# Side-chain edits in a minibinder against a Pasteurella SMI1/KNR4 protein

The starting design was a 75-residue minibinder that laid its second helix, first strand and N-terminal loop against an SMI1/KNR4 family protein from Pasteurella.

Target sequence: MDNYQKITLLLKDKINNTVLLENKVLLTSCYKNLNTEIPEDKIVISEVIPDDEYEAVLTNFAPYMEIDNLLPFLVAMGGNQVFCIGYGVENYGLIYYYDMDFGCFELEGDNLDNFLLKLA

Starting binder: MRKRKEGAPLPEAQPFYYKKDGRTIEVEFSKGDTAEGVKEFLAEVDVEKLSAAELFMRRLVERYADELEEEERRQ

The predicted pose of the binder on its target:
């Protein structure tokens, strides 16, 4: 089973009730790079990306990717931002924030569990 | 007011995928398109039927149209 397939199974296991994530909030103060660069103080989760949309989102997102092998899995702020998880060898399981205006931010080496615990 | 960081290049192409009536619709916009043409296409997409992921992709296309408009003004 390749790293992409492992990540999709991890997402399915950890995010098993999408309603529990909708409207949850990440404070930008949780991560120094977000706190420094992002003008808002919170990022609101709009929707969980279902696994049957992953390939289409990857294709549309490819021109904006600064980092290879990122899978978007959460849409934030009504569609302006996404959270991604790495499925490459060097970025496996790392969480990223993509902002249409400011680019891509690694969330300080957090894995999926650590990231999810910061959502309120 | 949010603004894209200065110096970020406009991508050569911007794909858009969405589901309509059980089929996947695929289009691709490029620097050869006009901002007006892209905006006219977006106006015909029924946003109430898009998933959140499709809305994100649509916003990428909206951003592309804004950048095309800016490029047209520089010429």
């Amino acid at each position: 089973m390749d790293n992409y397939q492992k990540i999709t199974l991890l997402l399915k296991d950890k995010i098993n009730n999408t309603v529990l994530l909708e409207n949850k909030v990440l404070l930008t103060s949780c991560y120094k790079n977000l706190n420094t660069e992002i003008p808002e103080d919170k990022i609101v989760i709009s929707e969980v990306i279902p696994d049957d949309e992953y390939e289409a989102v990857l294709t549309n997102f490819a021109p904006y990717m600064e980092i290879d092998n990122l899978l978007p899995f959460l849409v934030a702020m009504g569609g302006n931002q996404v959270f991604c998880i790495g499925y490459g060898v060097e970025n496996y399981g790392l969480i990223y924030y993509y902002d249409m205006d400011f680019g891509c931010f690694e969330l300080e080496g957090d894995n999926l569990d650590n990231f999810l615990l910061k959502l309120a | 007011m949010r603004k894209r960081k200065e110096g970020a290049p406009l991508p050569e192409a911007q794909p858009f995928y969405y589901k309509k009536d059980g089929r996947t619709i695929e289009v691709e916009f490029s620097k050869g398109d006009t901002a007006e043409g892209v905006k006219e296409f977006l106006a015909e997409v029924d946003v109430e039927k898009l998933s959140a992921a499709e809305l994100f992709m649509r916003r990428l296309v909206e951003r592309y149209a804004d950048e095309l408009e800016e490029e047209e003004r520089r010429q």

All structures and outcomes described here were computed, and none was confirmed by experiment.

Along the binder helix, F56 sat among target F61, G79, V82, Y98 and M100, with M57 and L60 extending the nonpolar face. Binder A52 and A53 met target E47 and I49 at one end, while binder R59 and R63 hydrogen-bonded to target loop backbone further along. The binder strand ran beside target A56, T59 and N60. Each mutant was built on and compared with the reference, the best design up to that point.

1. Y17R/E67D changed a strand tyrosine that lay against target A56 and T59 and a helix glutamate with no steady partner. The mutant came out ahead in the prediction and became the reference. R17 kept only the contact with target A56, and D67 hydrogen-bonded to target Y64, which lost its bond to binder Q14. Either edit could have supplied the gain.

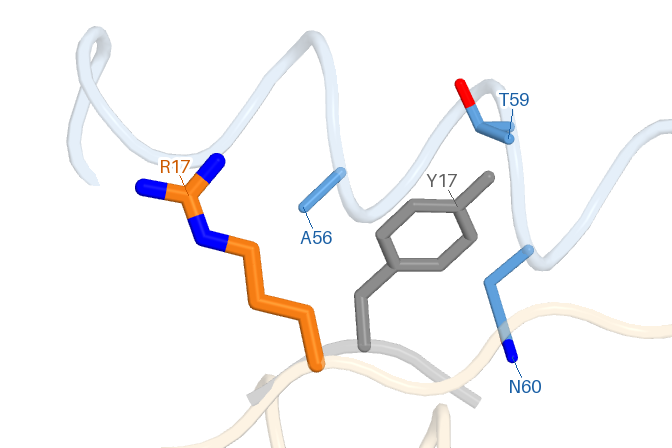
Y17R beside target A56, T59 and N60, with the old side chain gray, the new one orange and target residues blue. Each close-up shows one of several predicted models, with close polar atoms joined by dashes; some don't hold up in repeat predictions, and the text doesn't count them.

2. R2N/S51N altered two loop residues. In the reference, R2 formed a salt bridge with target E66 and touched target D101 and F102, while S51 only grazed target E47 and E53. Predicted affinity decreased sharply. The binder could not be placed reliably; losing a positive charge beside acidic residues is a plausible cause, though S51N may have contributed.

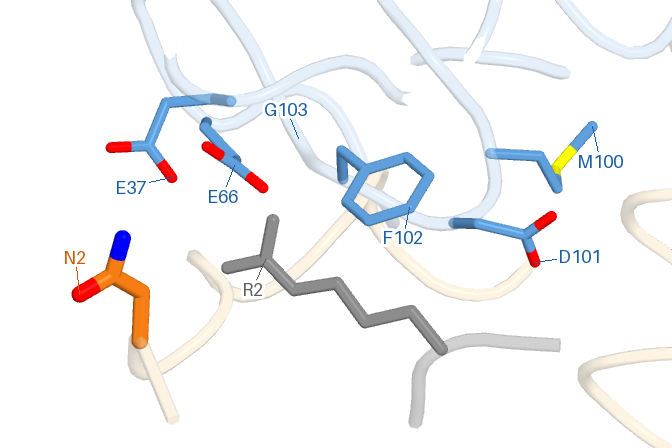
R2N, overlaid on the earlier design's pose, with target E37, E66, M100, D101, F102 and G103.

3. R59Y/R63Q replaced two helix arginines. R59 had hydrogen-bonded to the backbone of target G78 and lain along target G79, N80 and M100; R63 had touched target Y64 and bonded to target Y98 and the M100 backbone. The pair was predicted to be strongly deleterious. No dependable binding mode emerged, perhaps because neither replacement matched arginine's reach to backbone carbonyls.

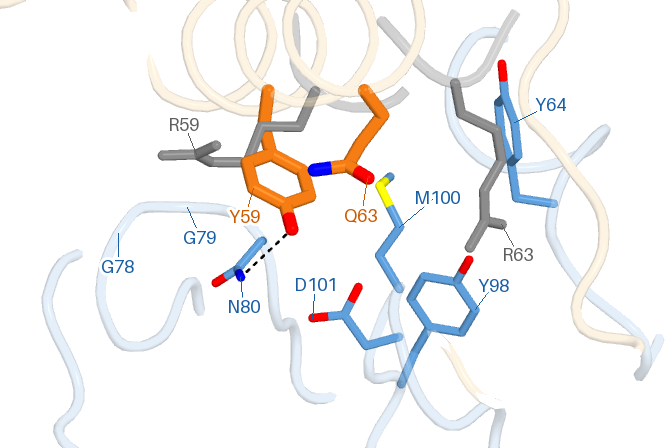
R59Y/R63Q with target Y64, G78, G79, N80, Y98, M100 and D101.

4. F56Y added a hydroxyl to the helix ring nestled among target V57, F61, V82, Y98 and M100. The edit was predicted to diminish binding. Tyrosine touched target V75, V82 and M100 but neither aromatic residue, suggesting that this largely nonpolar pocket could not take the hydroxyl without displacing the ring.

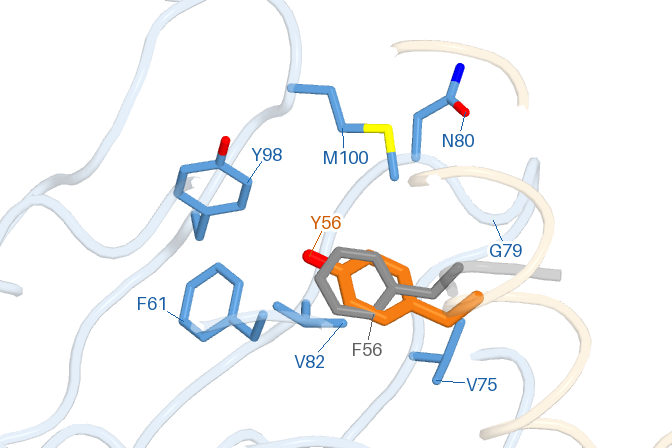
F56Y among target F61, V75, G79, N80, V82, Y98 and M100.

5. L60F enlarged a helix leucine that contacted target N60, F61, Y64 and M100. This mutant came out far behind in the prediction. The ring traded target N60 for Y98, while binder A52 and A53 lost a backbone hydrogen bond to target E47 and packing with target V75 and I49. In this background, the extra bulk may have pried the start of the helix loose.

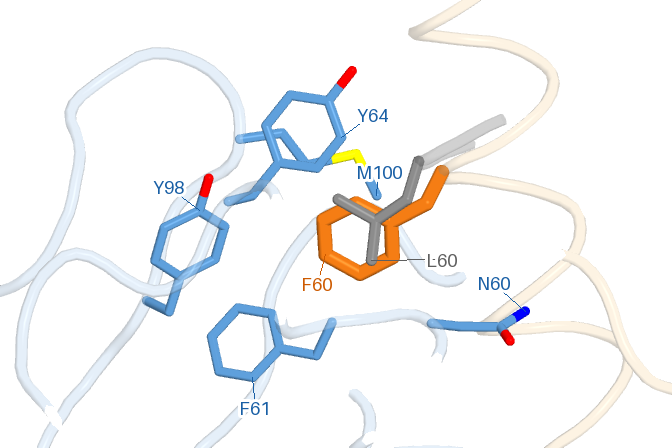
L60F with target N60, F61, Y64, Y98 and M100.

6. M57D put a carboxylate in place of the helix methionine covering target A56, V57 and N60. Predicted affinity decreased. Aspartate hydrogen-bonded to target N60 but no longer reached the other two, and one polar bond probably could not repay the lost hydrophobic packing.

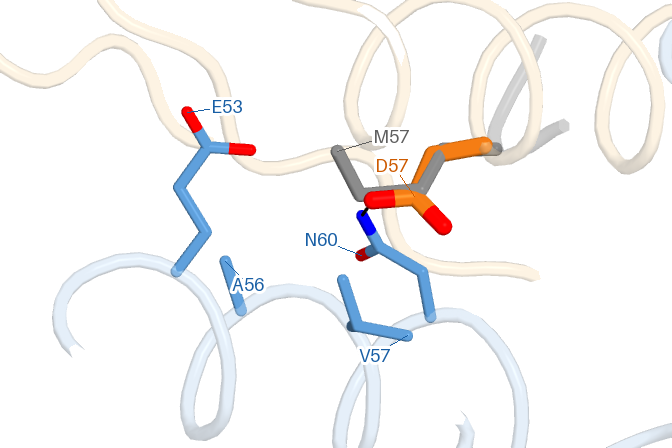
M57D beside target E53, A56, V57 and N60.

7. R59I changed only the arginine that bonded to the target G78 backbone and rested on target G79, N80 and M100. It was predicted to diminish binding greatly, and the binder's placement became uncertain. A short, branched hydrocarbon cannot donate that hydrogen bond, which suggests that this arginine anchored the helix to the target loop.

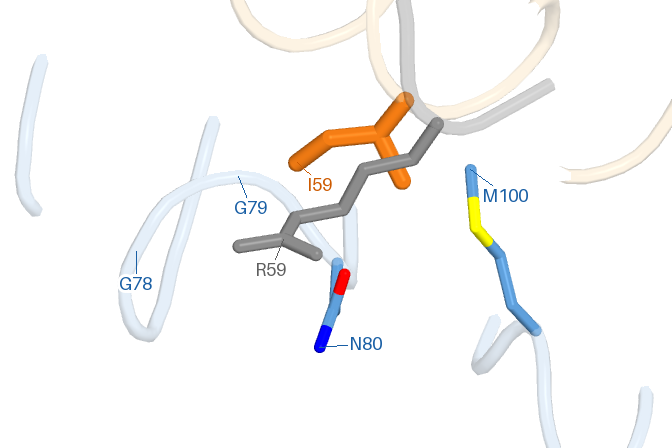
R59I with target G78, G79, N80 and M100.

8. R2Y swapped out the loop arginine that paired with target E66 and touched target D101 and F102. The edit was predicted to be deleterious. Tyrosine found no lasting partner, although binder K5 now touched target E66. This acidic patch seemed to suit a flexible cation better than a neutral ring.

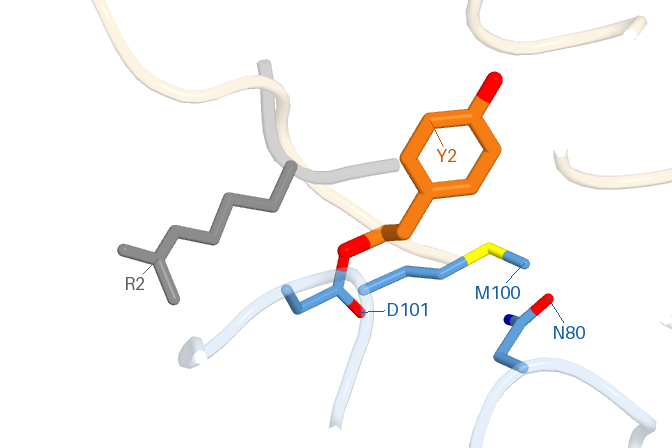
R2Y, with the old binder overlaid on the new pose, near target N80, M100 and D101.

9. A52I/R59M edited the helix twice. A52 had fitted against target E47 and V75, with a backbone hydrogen bond to the former, and R59 had held the target G78 backbone. The mutant fell far behind in the prediction, leaving no trustworthy geometry to inspect. Methionine lacks arginine's hydrogen-bond donors and isoleucine may have crowded the target strand, but their effects could not be separated.

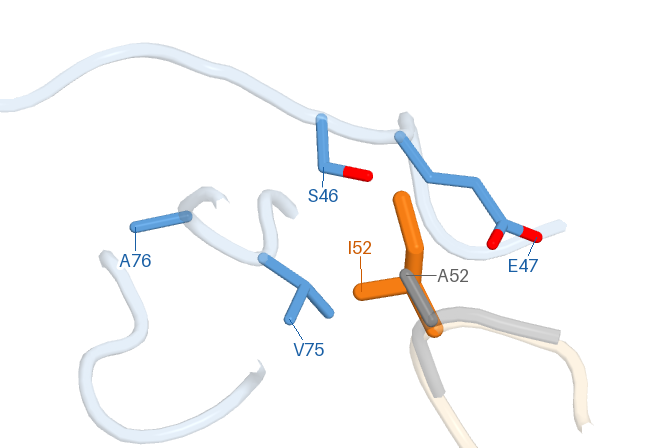
A52I, overlaid on the earlier design's pose, with target S46, E47, V75 and A76.

10. R2I/F56H replaced both the arginine paired with target E66 and the phenylalanine surrounded by target V57, F61, V82, Y98 and M100. A large decrease in predicted affinity followed. The complex was too uncertain to assign contacts, but removing a salt bridge while putting a polar ring in a greasy pocket would fit the earlier results at both positions.

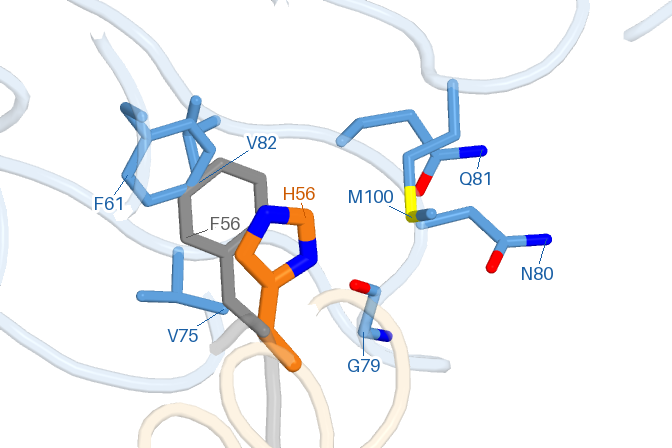
F56H among target F61, V75, G79, N80, Q81, V82 and M100.

11. A53R lengthened an alanine near the start of the helix that touched only target I49. It was predicted to boost binding, and this mutant became the reference. Arginine kept that contact and formed salt bridges with target E47 and E53, probably profiting from charges that alanine had left unpaired. The binder loop also shifted, bringing R4 to target Y64 and K5 to target P63.

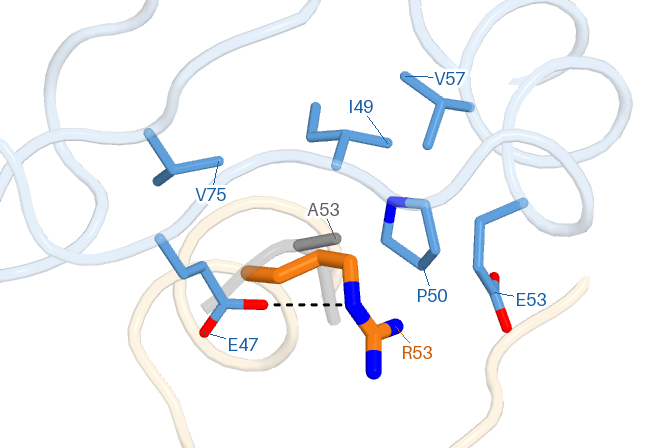
A53R with target E47, I49, P50, E53, V57 and V75.

12. R17Y restored the original strand tyrosine in place of an arginine that by now formed a salt bridge with target E53. The reversal was predicted to be strongly deleterious. Tyrosine still touched and hydrogen-bonded to that glutamate, but binder P15 lost its backbone bond to target N60. In this background, the charge pair may have helped seat the strand.

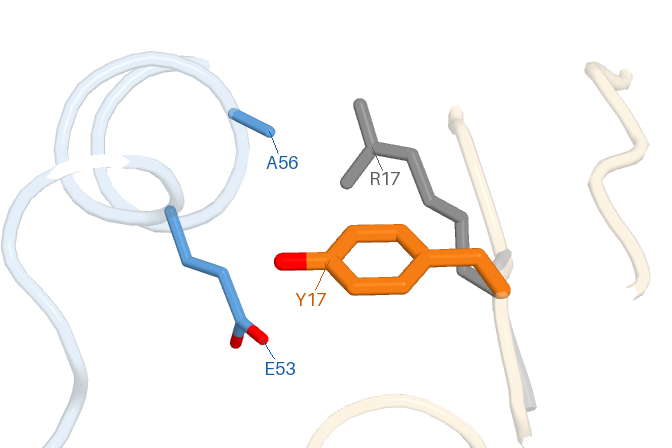
R17Y beside target E53 and A56.

13. P15I replaced a strand proline that lay on target A56, T59 and N60 and made a backbone hydrogen bond to the last. Predicted affinity increased, and the edit was carried forward. Isoleucine retained the bond and the packing on target A56 and T59, while binder Q14 gained a bond to the target N60 backbone and binder P11 regained target Y64. A beta-branched residue suits a strand and may have positioned its neighbours better.

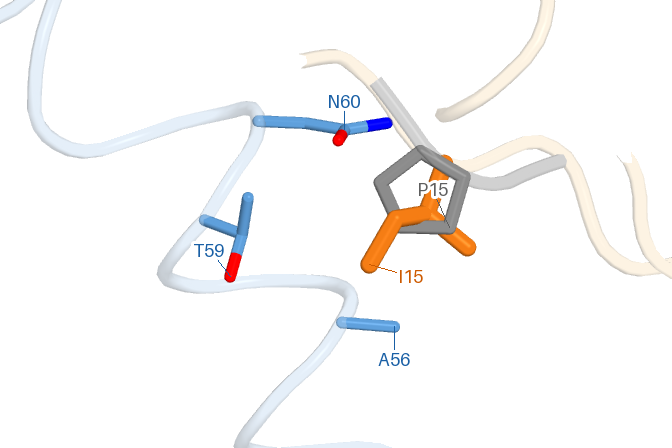
P15I against target A56, T59 and N60.

14. Y64M changed the binder's own Y64, a helix residue with a backbone hydrogen bond to the target's Y64. The mutant came out behind in the prediction. That bond survived, and the only loss was between binder R2 and target G103, so the contacts offered no clear explanation.

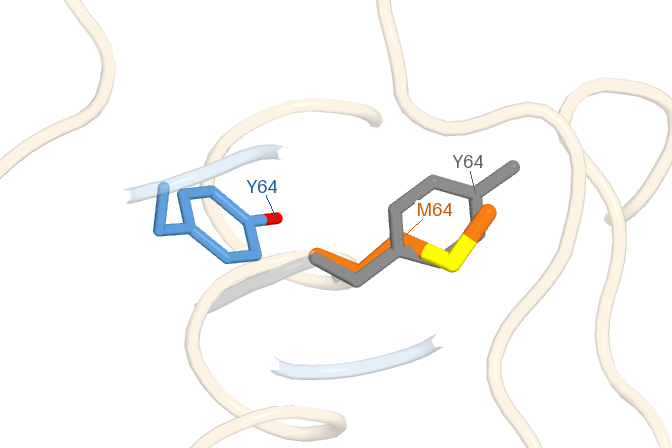
Binder edit Y64M beside target Y64.

15. R4G/A13I altered the binder loop, where R4 leaned on target Y64 and A13 just brushed target T59 and N60. The pair was predicted to be neutral and was not kept. Isoleucine settled against target T59 while glycine made no persistent contact; a gain and a loss may have cancelled, or neither mattered much.

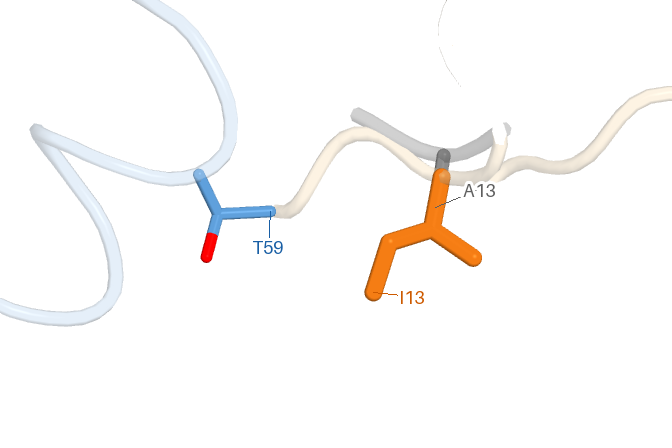
A13I next to target T59.

16. Q14E placed a charge on the strand glutamine that touched target N60 and hydrogen-bonded to its backbone. Predicted affinity decreased. Glutamate stayed in contact but lost the bond, probably because a carboxylate has no hydrogen to offer a carbonyl. Binder F56 also parted from target Y98.

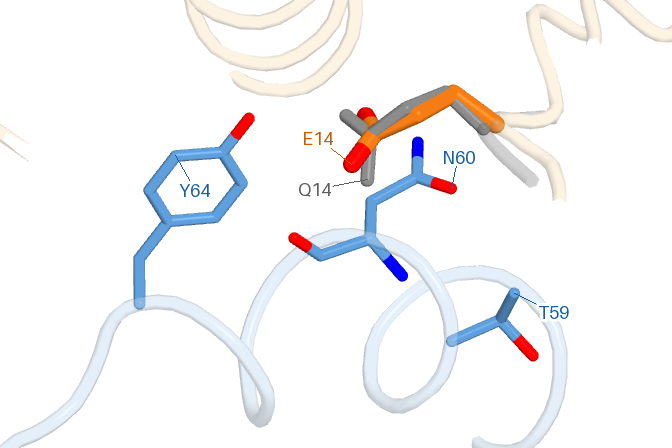
Q14E with target T59, N60 and Y64.

17. L60F was made again, on a reference that now included A53R and P15I and whose leucine touched target N60, F61 and M100. The edit was predicted to be beneficial and was kept. The ring preserved all three contacts and added target Y64, without the losses at target E47, V75 and I49 seen in mutant 5. Binder R53 may have secured the helix enough to accommodate the bulk, though I15 could also have contributed.

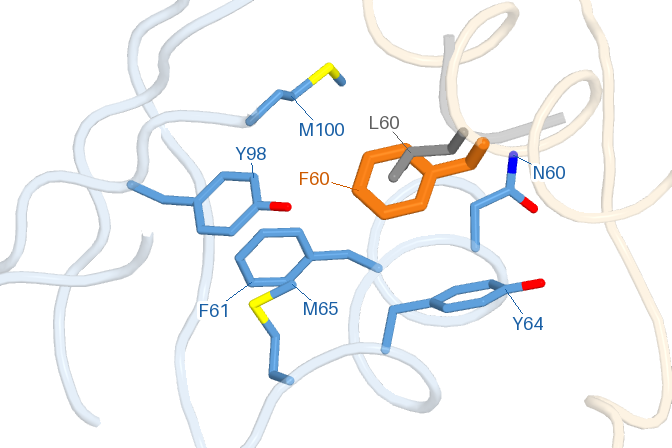
L60F with target N60, F61, Y64, M65, Y98 and M100.

18. I15F/M57L exchanged two hydrophobic residues, I15 lying on target A56 and T59 and M57 on target A56, V57 and N60. Together they were predicted to diminish binding. Phenylalanine reproduced isoleucine's contacts, including the backbone bond to target N60, whereas leucine lost target A56. Leucine's shorter reach may have been responsible, but neither edit was tested alone.

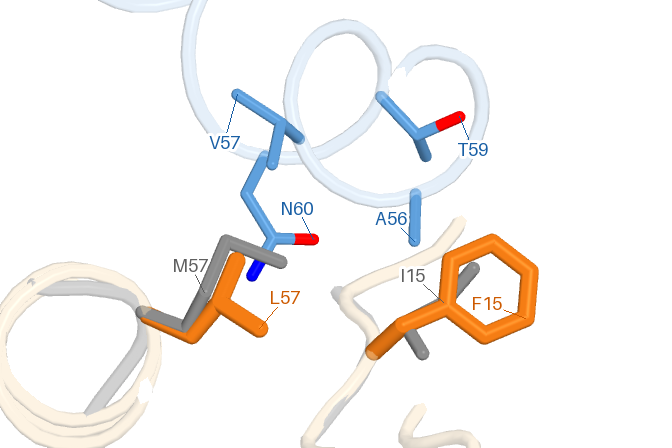
I15F/M57L against target A56, V57, T59 and N60.

The best design overall was mutant 17, which carried P15I/Y17R/A53R/L60F/E67D. It came out far ahead of the start in the prediction, with a confidently modelled interface.

Final binder: MRKRKEGAPLPEAQIFRYKKDGRTIEVEFSKGDTAEGVKEFLAEVDVEKLSARELFMRRFVERYADDLEEEERRQ

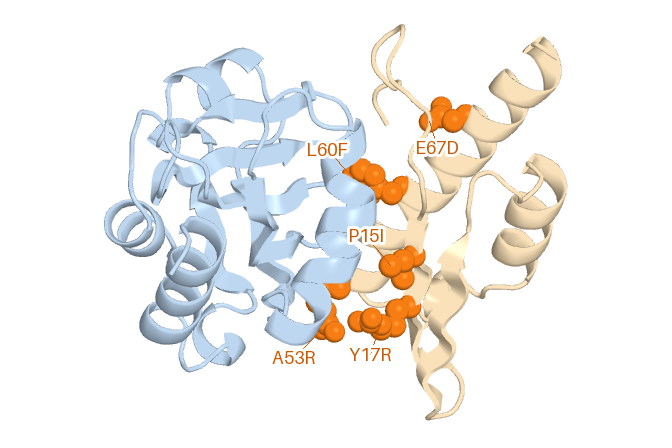
The whole final complex, with the target pale blue, the binder pale orange and side chains that differ from the start as orange spheres.

Against this target, the predictions favored a helix with a hydrophobic centre: phenylalanine at binder position 56 against target F61, V82 and M100, and methionine at 57 across target A56, V57 and N60. Phenylalanine at binder position 60 extended that face to target Y64, but helped only once A53R and P15I were present. Arginines were favored around this centre, at binder position 53 for target E47 and E53, at 59 for the target loop from G78 to N80, and at 2 near target D101.

On the binder strand, the predictions preferred a hydrogen-bond-donating glutamine at 14, isoleucine at 15 and arginine at 17, although R17 showed no steady contact in the final model. Binder R63 and D67 both met target Y64, but neither was tested alone. The predictions argued against polar groups at binder positions 56 and 57, an acid at 14, methionine for the tyrosine at 64, and removal of the arginines at 2, 17 or 59.